Researcher: The target is a rhodanese-like domain-containing protein from Shewanella: MQTMPAVEVELASKAQCREWVCQKCQILDVRGEAEFAADHYPGALNIPLDRLADWARQQNCKAPLVLYCGKGIRAQMGINQLRDLGFTQLANGGSLAQLKETLG

The starting design is a nanobody: QVQLVESGGGLVQAGGSLRLSCVVSGSTFSNTLYGWYRQAPGKQRELVAAIFSGDTTFYVDSVKGRFTISKDNAKKTVYLQMNSLKPEDTADYFCNLDSEDDPDLDVWGQGTQVTVSS

Folding the sequences together gives this model.
């Protein structure tokens, strides 16, 4: 098991994450393709962080999005970029493991 | 294999500055997350700052405006410039590398101690 240092990012509450998934929010894995291929949350789209802004320009900025990555850090970076692009319903799901625990 | 070696720690008075360096050796990848973490005695190691792909940064609230993370690709070195240091910044500081291209690659350095006296 990997060392689990504290990463203090703005995680959505467990209740908020579960409600948004039930309401057909889009789950984005912002990790690289190799990380995604190894394991990912079922039904997630893989939009690596360096391509996230281009992908987002084709999307409805009011759609609810949950982002996750390996530690929650890239997810928070992505959320900050999306806020700058006008997205208003964003949640940081943390790591893949945290997201599975929250939604499972 | 990838190795990280931190340096630049030391004893400094409150209000002072230090620049930490993390030298990366071995194969490197273009889409890499570098992080500086710190661990105070009796506490859990915690993220301080991160840089992705050379210019995307993140800082925890307690260090925003005081610390700057940066990368010099030519020197394969990640820096943490720490200004306006406070006693609560006293900790062992660790560099971490996490690569998008190798999901098994999660590398830590040995750490460098920063002590801030009042």

How does it sit?

Modeller: Every structure and binding effect here is computed, with nothing measured. Numbering runs sequentially along each chain, without an antibody scheme.

The binder's framework lies along the target's N-terminal loop, with R45 and L47 hydrogen-bonding backbone to backbone with target A6. Binder L33 in CDR1 and F52, T56 and F58 in CDR2 cover the helix carrying target I73, R74 and M77. In CDR3, D98 and D106 form salt bridges with target K71, and E100 with target R74. Each mutant is compared with its parent, the best design so far.

Researcher: I'm deciding whether to order F58H. Does it bind better or worse than the starting design?

Modeller: Better; predicted binding improves, and it becomes the parent. Phenylalanine rests against target V9, Q76 and M77. Histidine keeps the M77 contact and hydrogen-bonds to the backbone of target E8. Binder D61 also gains a backbone hydrogen bond with E8, though their negative charges come close. A ring with polar nitrogens seems to suit this spot between helix and loop.

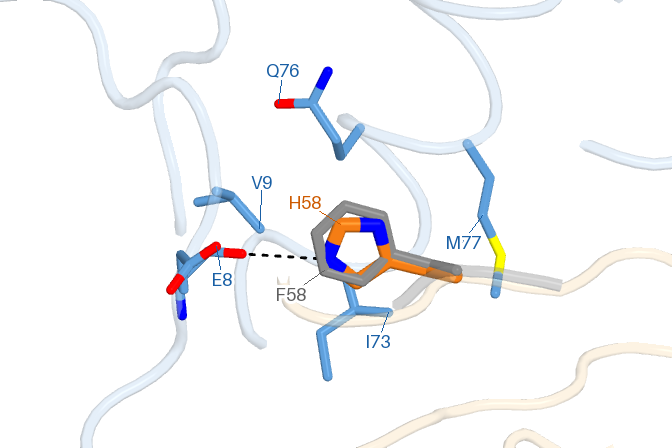
F58H, with the old side chain in gray, the new one in orange, and target E8, V9, Q76 and M77 in blue. Here and below, any dashes link polar atoms that lie close in one sampled model; the text follows the consensus of the predictions, so the two can differ.

Researcher: Compare D98S with the parent: which binds more tightly?

Modeller: The parent does, in the prediction. Aspartate pairs with target K71, whereas the neutral serine only grazes it. Losing that salt bridge apparently costs more than is gained by removing a negative charge near target E35.

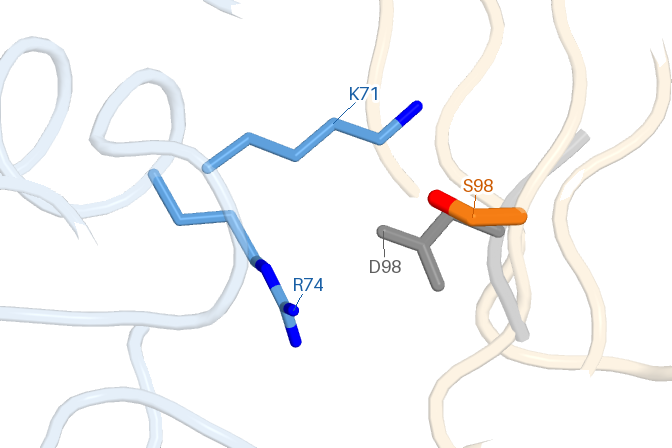
D98S beside target K71 and R74.

Researcher: Is N96W harmful or helpful?

Modeller: Very harmful, according to the prediction. This CDR3 asparagine hydrogen-bonds to target K71. The mutant cannot be placed reliably, so its contacts are unknown, but a bulky indole may not fit where a small amide meets the lysine.

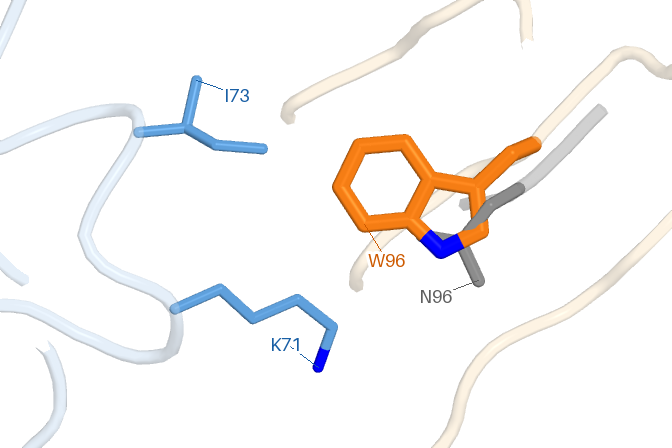
N96W with target K71 and I73.

Researcher: If I order F52Q, should I expect better or worse binding?

Modeller: Far worse; predicted binding drops sharply. Phenylalanine lies against target L49, R74 and M77, and with glutamine no dependable binding arrangement emerges. A flexible polar side chain is probably a poor substitute for a flat ring on this largely nonpolar surface.

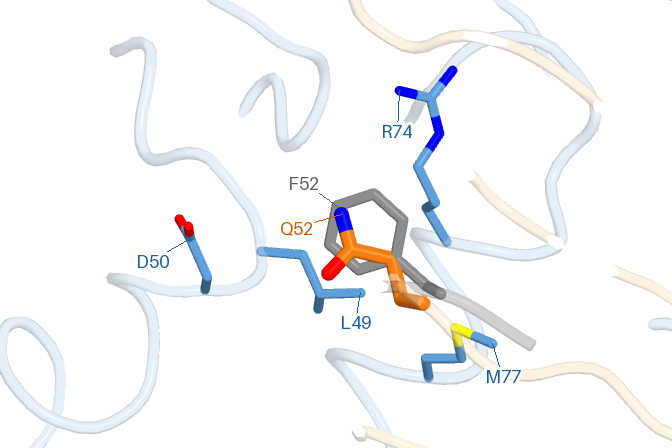
F52Q near target L49, D50, R74 and M77.

Researcher: Which binds more tightly, I51V+F52E+T57E or the parent?

Modeller: The parent, by a wide predicted margin. Glutamate at binder position 52 retains target M77 but loses L49 and R74. Its CDR2 neighbours 51 and 57, which only brush M77 in the parent, have no consistent contact.

The nanobody also shifts: its Y37 moves from target P5 to K71, and its Q44 from target M4 and A6 to the backbone of target Q98. Losing the aromatic ring is a plausible cause, given F52Q, but the three mutations are not separated.

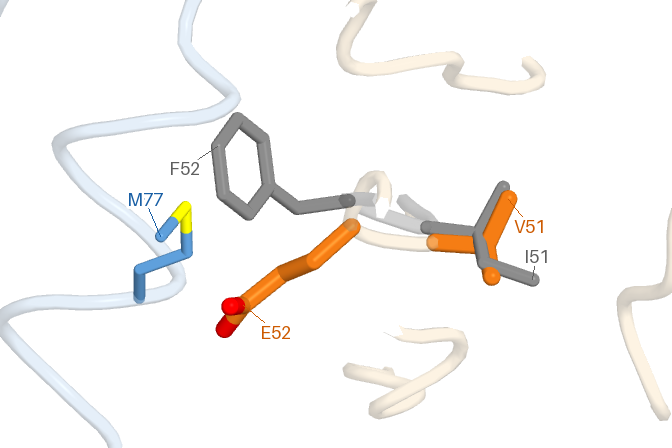
F52E and I51V with target M77, the old binder laid onto the new pose.

Researcher: Does H58Y help or harm?

Modeller: It is predicted to harm binding. Tyrosine leans on target Q76 and M77 but lacks histidine's hydrogen bond to the E8 backbone. Binder Y37 and Q44 also lose their contacts with target M4, P5 and A6, suggesting that histidine helps keep that loop against the framework.

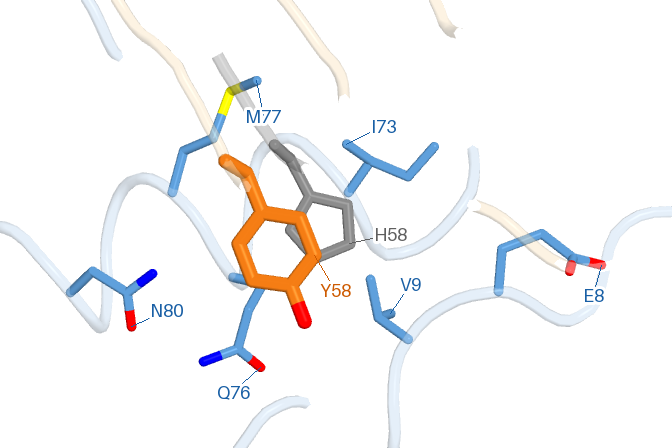
H58Y among target E8, V9, Q76 and M77.

Researcher: I'm considering A50Y. Better or worse than the parent?

Modeller: Much worse; computed binding falls steeply. This CDR2 alanine sits just within reach of target I73 and M77. The mutant has no trustworthy pose, so I can only infer that there is too little room for a tyrosine ring.

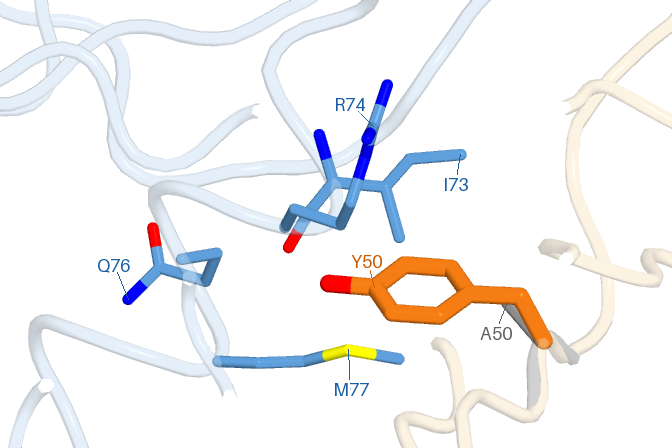
A50Y laid onto the earlier design's pose, with target I73, R74, Q76 and M77.

Researcher: Between H58M and the parent, which holds the target more tightly?

Modeller: The parent is expected to. Methionine touches target Q76 and M77 but cannot donate a hydrogen bond to the E8 backbone. Binder Y37 loses target P5, binder Q44 and L47 lose their hydrogen bonds to the same loop, and binder E46 comes near the like-charged target E8. Nonpolar contact alone seems unable to replace histidine's polar anchor.

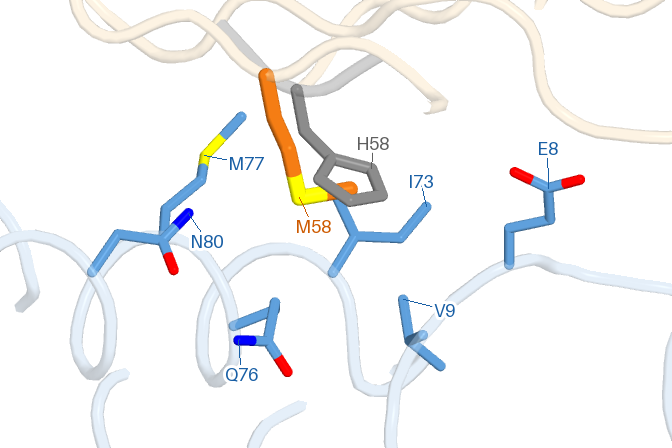
H58M with target E8, V9, Q76 and M77.

Researcher: Is I51L+T56W+E100F harmful or helpful?

Modeller: Strongly harmful, as modelled. In the parent, I51 skims target M77 and T56 rests on it, while E100 pairs with target R74 and hydrogen-bonds to the G32 backbone. A phenylalanine side chain can make neither polar interaction. Without a reliable structure for the mutant, though, no single mutation can take the blame.

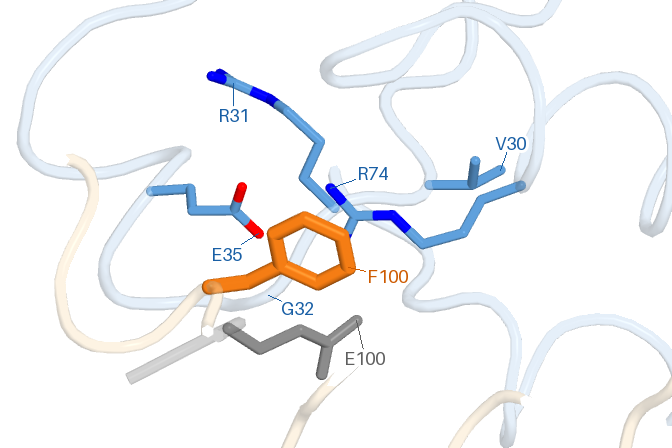
E100F near target G32, E35 and R74.

Researcher: Would L33I bind better or worse if I ordered it?

Modeller: Far worse, the prediction says. Leucine sits against target I73 and R74, and its isomer yields no convincing complex. Isoleucine is similarly hydrophobic but branches closer to the backbone, so shape may matter here, either for meeting the helix or for holding CDR1 in place.

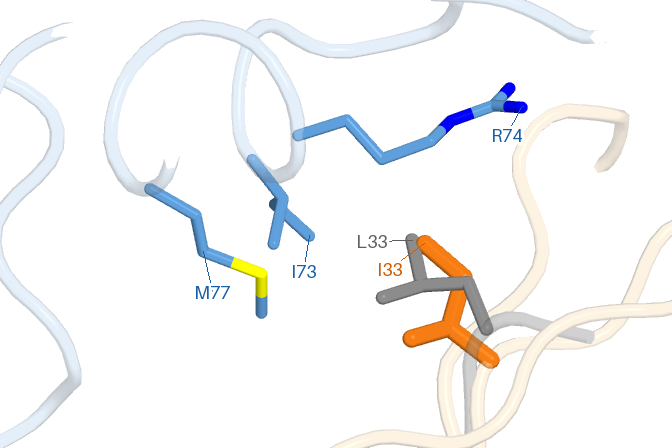
L33I beside target I73, R74 and M77.

Researcher: Compare E100Y with the parent: which is the tighter binder?

Modeller: The parent, by prediction. Tyrosine lies against target G32 and E35, and binder F52 gains contact with target D50. However, glutamate's salt bridge to target R74 and hydrogen bond to the G32 backbone both disappear. The added packing apparently does not make up for having no polar link here.

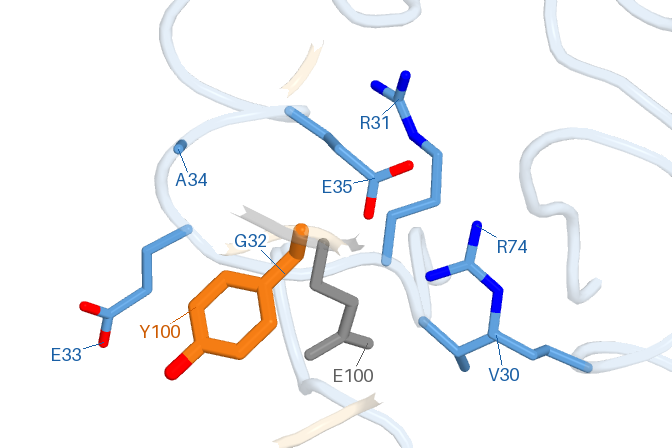
E100Y with target G32, E35 and R74.

Researcher: Is A50V+T56Y+E100V helpful or harmful?

Modeller: Predicted binding suffers badly. The mutations enlarge binder A50, close to target I73 and M77, enlarge binder T56, which meets M77, and remove the carboxylate paired with target R74. Crowding and lost charge pairing could both contribute, but the mutant's placement is too uncertain to tell.

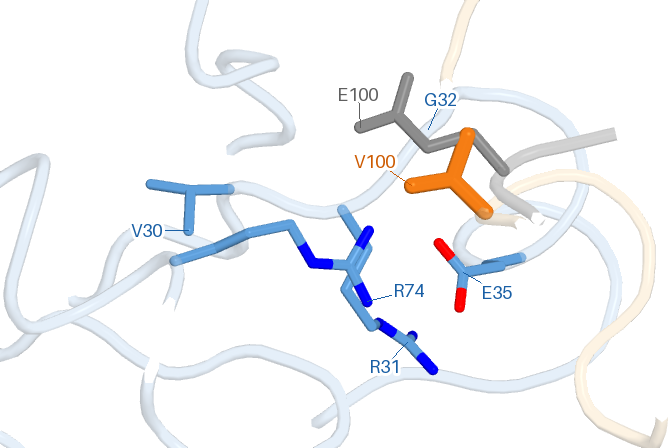
E100V beside target G32, E35 and R74.

Researcher: I'm weighing an order for T56L. Does it bind better or worse?

Modeller: Better; modelled binding improves, and T56L joins F58H in the parent. Threonine contacts only target M77, while leucine also reaches L49 and Q81. Binder H58 gains contact with target V9 too. The longer nonpolar side chain probably covers more of the hydrophobic patch it shares with binder F52.

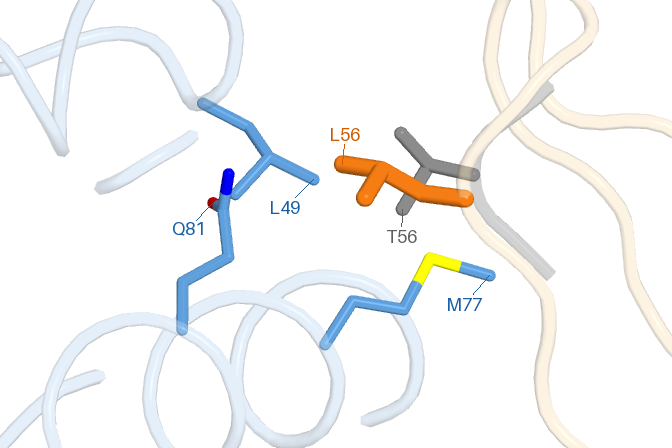
T56L with target L49, M77 and Q81.

Researcher: Which binds more tightly, F52N+H58W+P103Y or this parent?

Modeller: The parent is predicted to, by far. The mutant replaces the phenylalanine on target L49, R74 and M77, the histidine bonded to target E8, and a CDR3 proline against target A34, E35 and A38. No credible pose emerges. The single mutants at 52 and 58 make those changes suspect, while the proline's share is unknown.

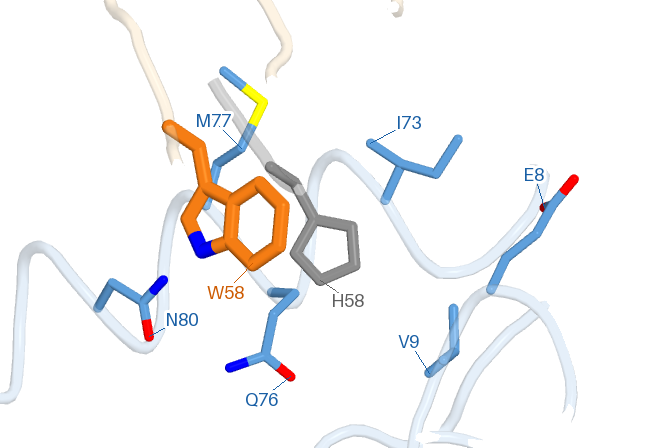
H58W near target E8, V9, Q76 and M77.

Researcher: Does F52D+H58F+D101E harm or help?

Modeller: It does considerable harm to computed binding. Aspartate at 52 loses target R74 and scarcely reaches L49 and M77. Phenylalanine at 58 regains target Q76 but gives up the E8 hydrogen bond. Either acid at CDR3 position 101 merely grazes target A34. Binder N31 and D61 also lose hydrogen bonds to target D50 and E8, respectively. The CDR2 changes look the likelier causes, though neither is isolated here.

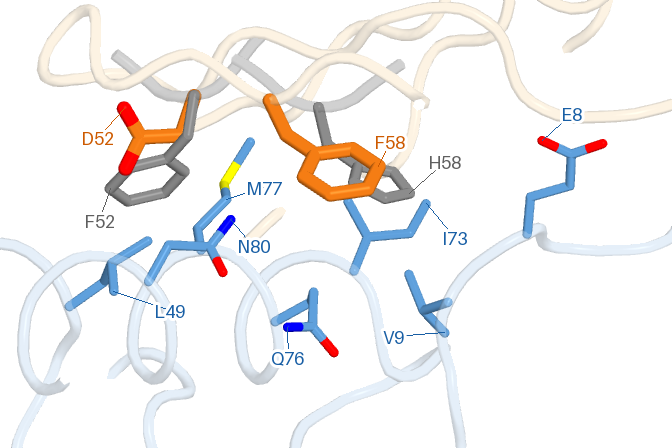
H58F and F52D with target E8, V9, L49, Q76 and M77.

Researcher: Suppose I order N31R+E100S+D106E. Better or worse than the parent?

Modeller: Better; expected binding improves, and all three mutations carry forward. In CDR1, asparagine's hydrogen bond to target D50 gives way to arginine's salt bridges with target E33 and D50. Serine at 100 trades the R74 salt bridge for a hydrogen bond and loses target G32, but removes a negative charge near target E35.

Glutamate at 106 keeps the salt bridge with target K71, and binder L33 gains target M77. Better charge matching is a reasonable explanation, although the credit belongs to the combination.

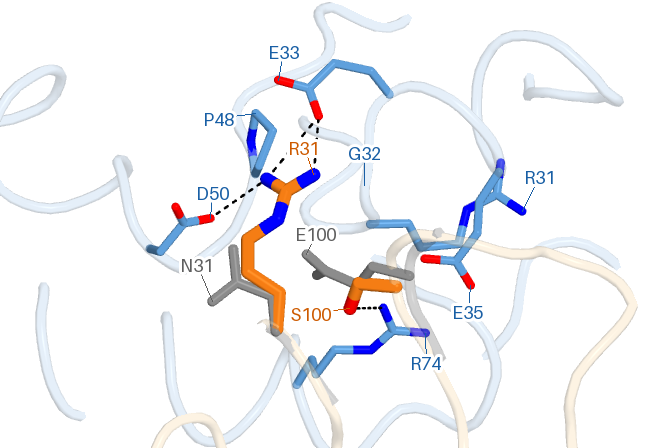
E100S and N31R with target G32, E33, E35, D50 and R74.

Researcher: Compare H58R with that parent: which binds more tightly?

Modeller: The parent, and the predicted gap is large. Arginine lies against target Q76 and M77, losing histidine's E8 hydrogen bond and V9 contact. Binder Q44 and L47 lose their hydrogen bonds to target M4 and A6, and L47 leaves target V7. Despite the nearby acidic E8, a long positive side chain seems to loosen the hold on this loop.

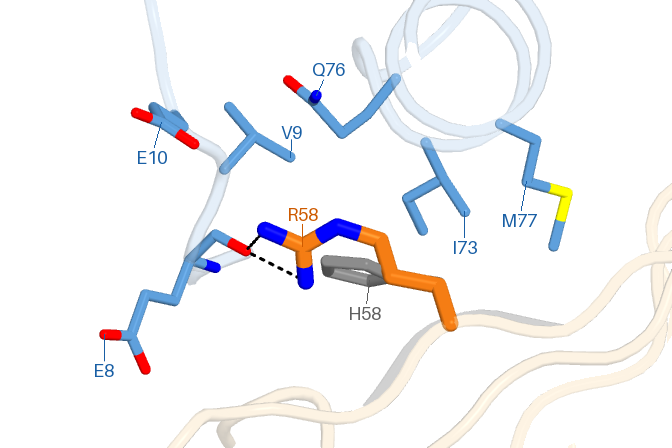
H58R among target E8, V9, Q76 and M77.

Researcher: Which design is best overall?

Modeller: The one carrying N31R+T56L+F58H+E100S+D106E. It is predicted to bind far better than the starting design, with a confidently modelled interface. Its sequence is: QVQLVESGGGLVQAGGSLRLSCVVSGSTFSRTLYGWYRQAPGKQRELVAAIFSGDLTHYVDSVKGRFTISKDNAKKTVYLQMNSLKPEDTADYFCNLDSSDDPDLEVWGQGTQVTVSS

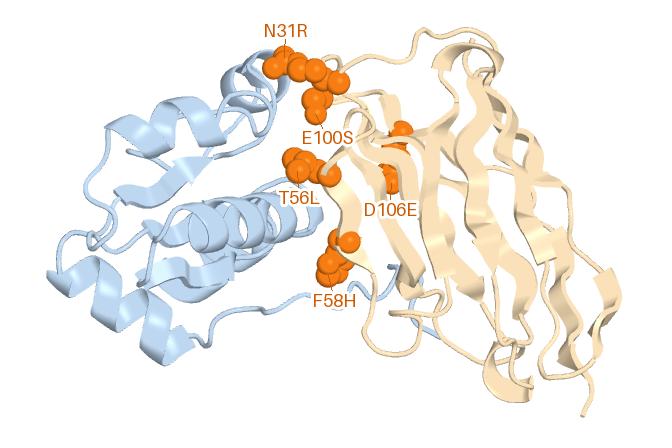
The final complex, with the target pale blue, the binder pale orange, and side chains that differ from the start as orange spheres.

Researcher: What does this target want from a binder?

Modeller: The predictions favor closely fitted nonpolar side chains over target L49, I73 and M77: leucine at binder 33, phenylalanine at 52 and leucine at 56, with a small alanine at 50. Along the target's N-terminal loop, they favor intact framework hydrogen bonds and histidine at binder 58, which bonds to the E8 backbone where phenylalanine, tyrosine, methionine and arginine do not.

Around that core, they favor matched polar partners: binder N96, D98 and an acid at 106 for target K71, and a hydrogen bond or salt bridge from binder 100 to target R74. Arginine at binder 31 suits target E33 and D50, at least alongside S100 and E106. They argue against large rings at binder 50 or 96, isoleucine at 33, polar replacements at 52, removing the charge at 98, and tyrosine at 100.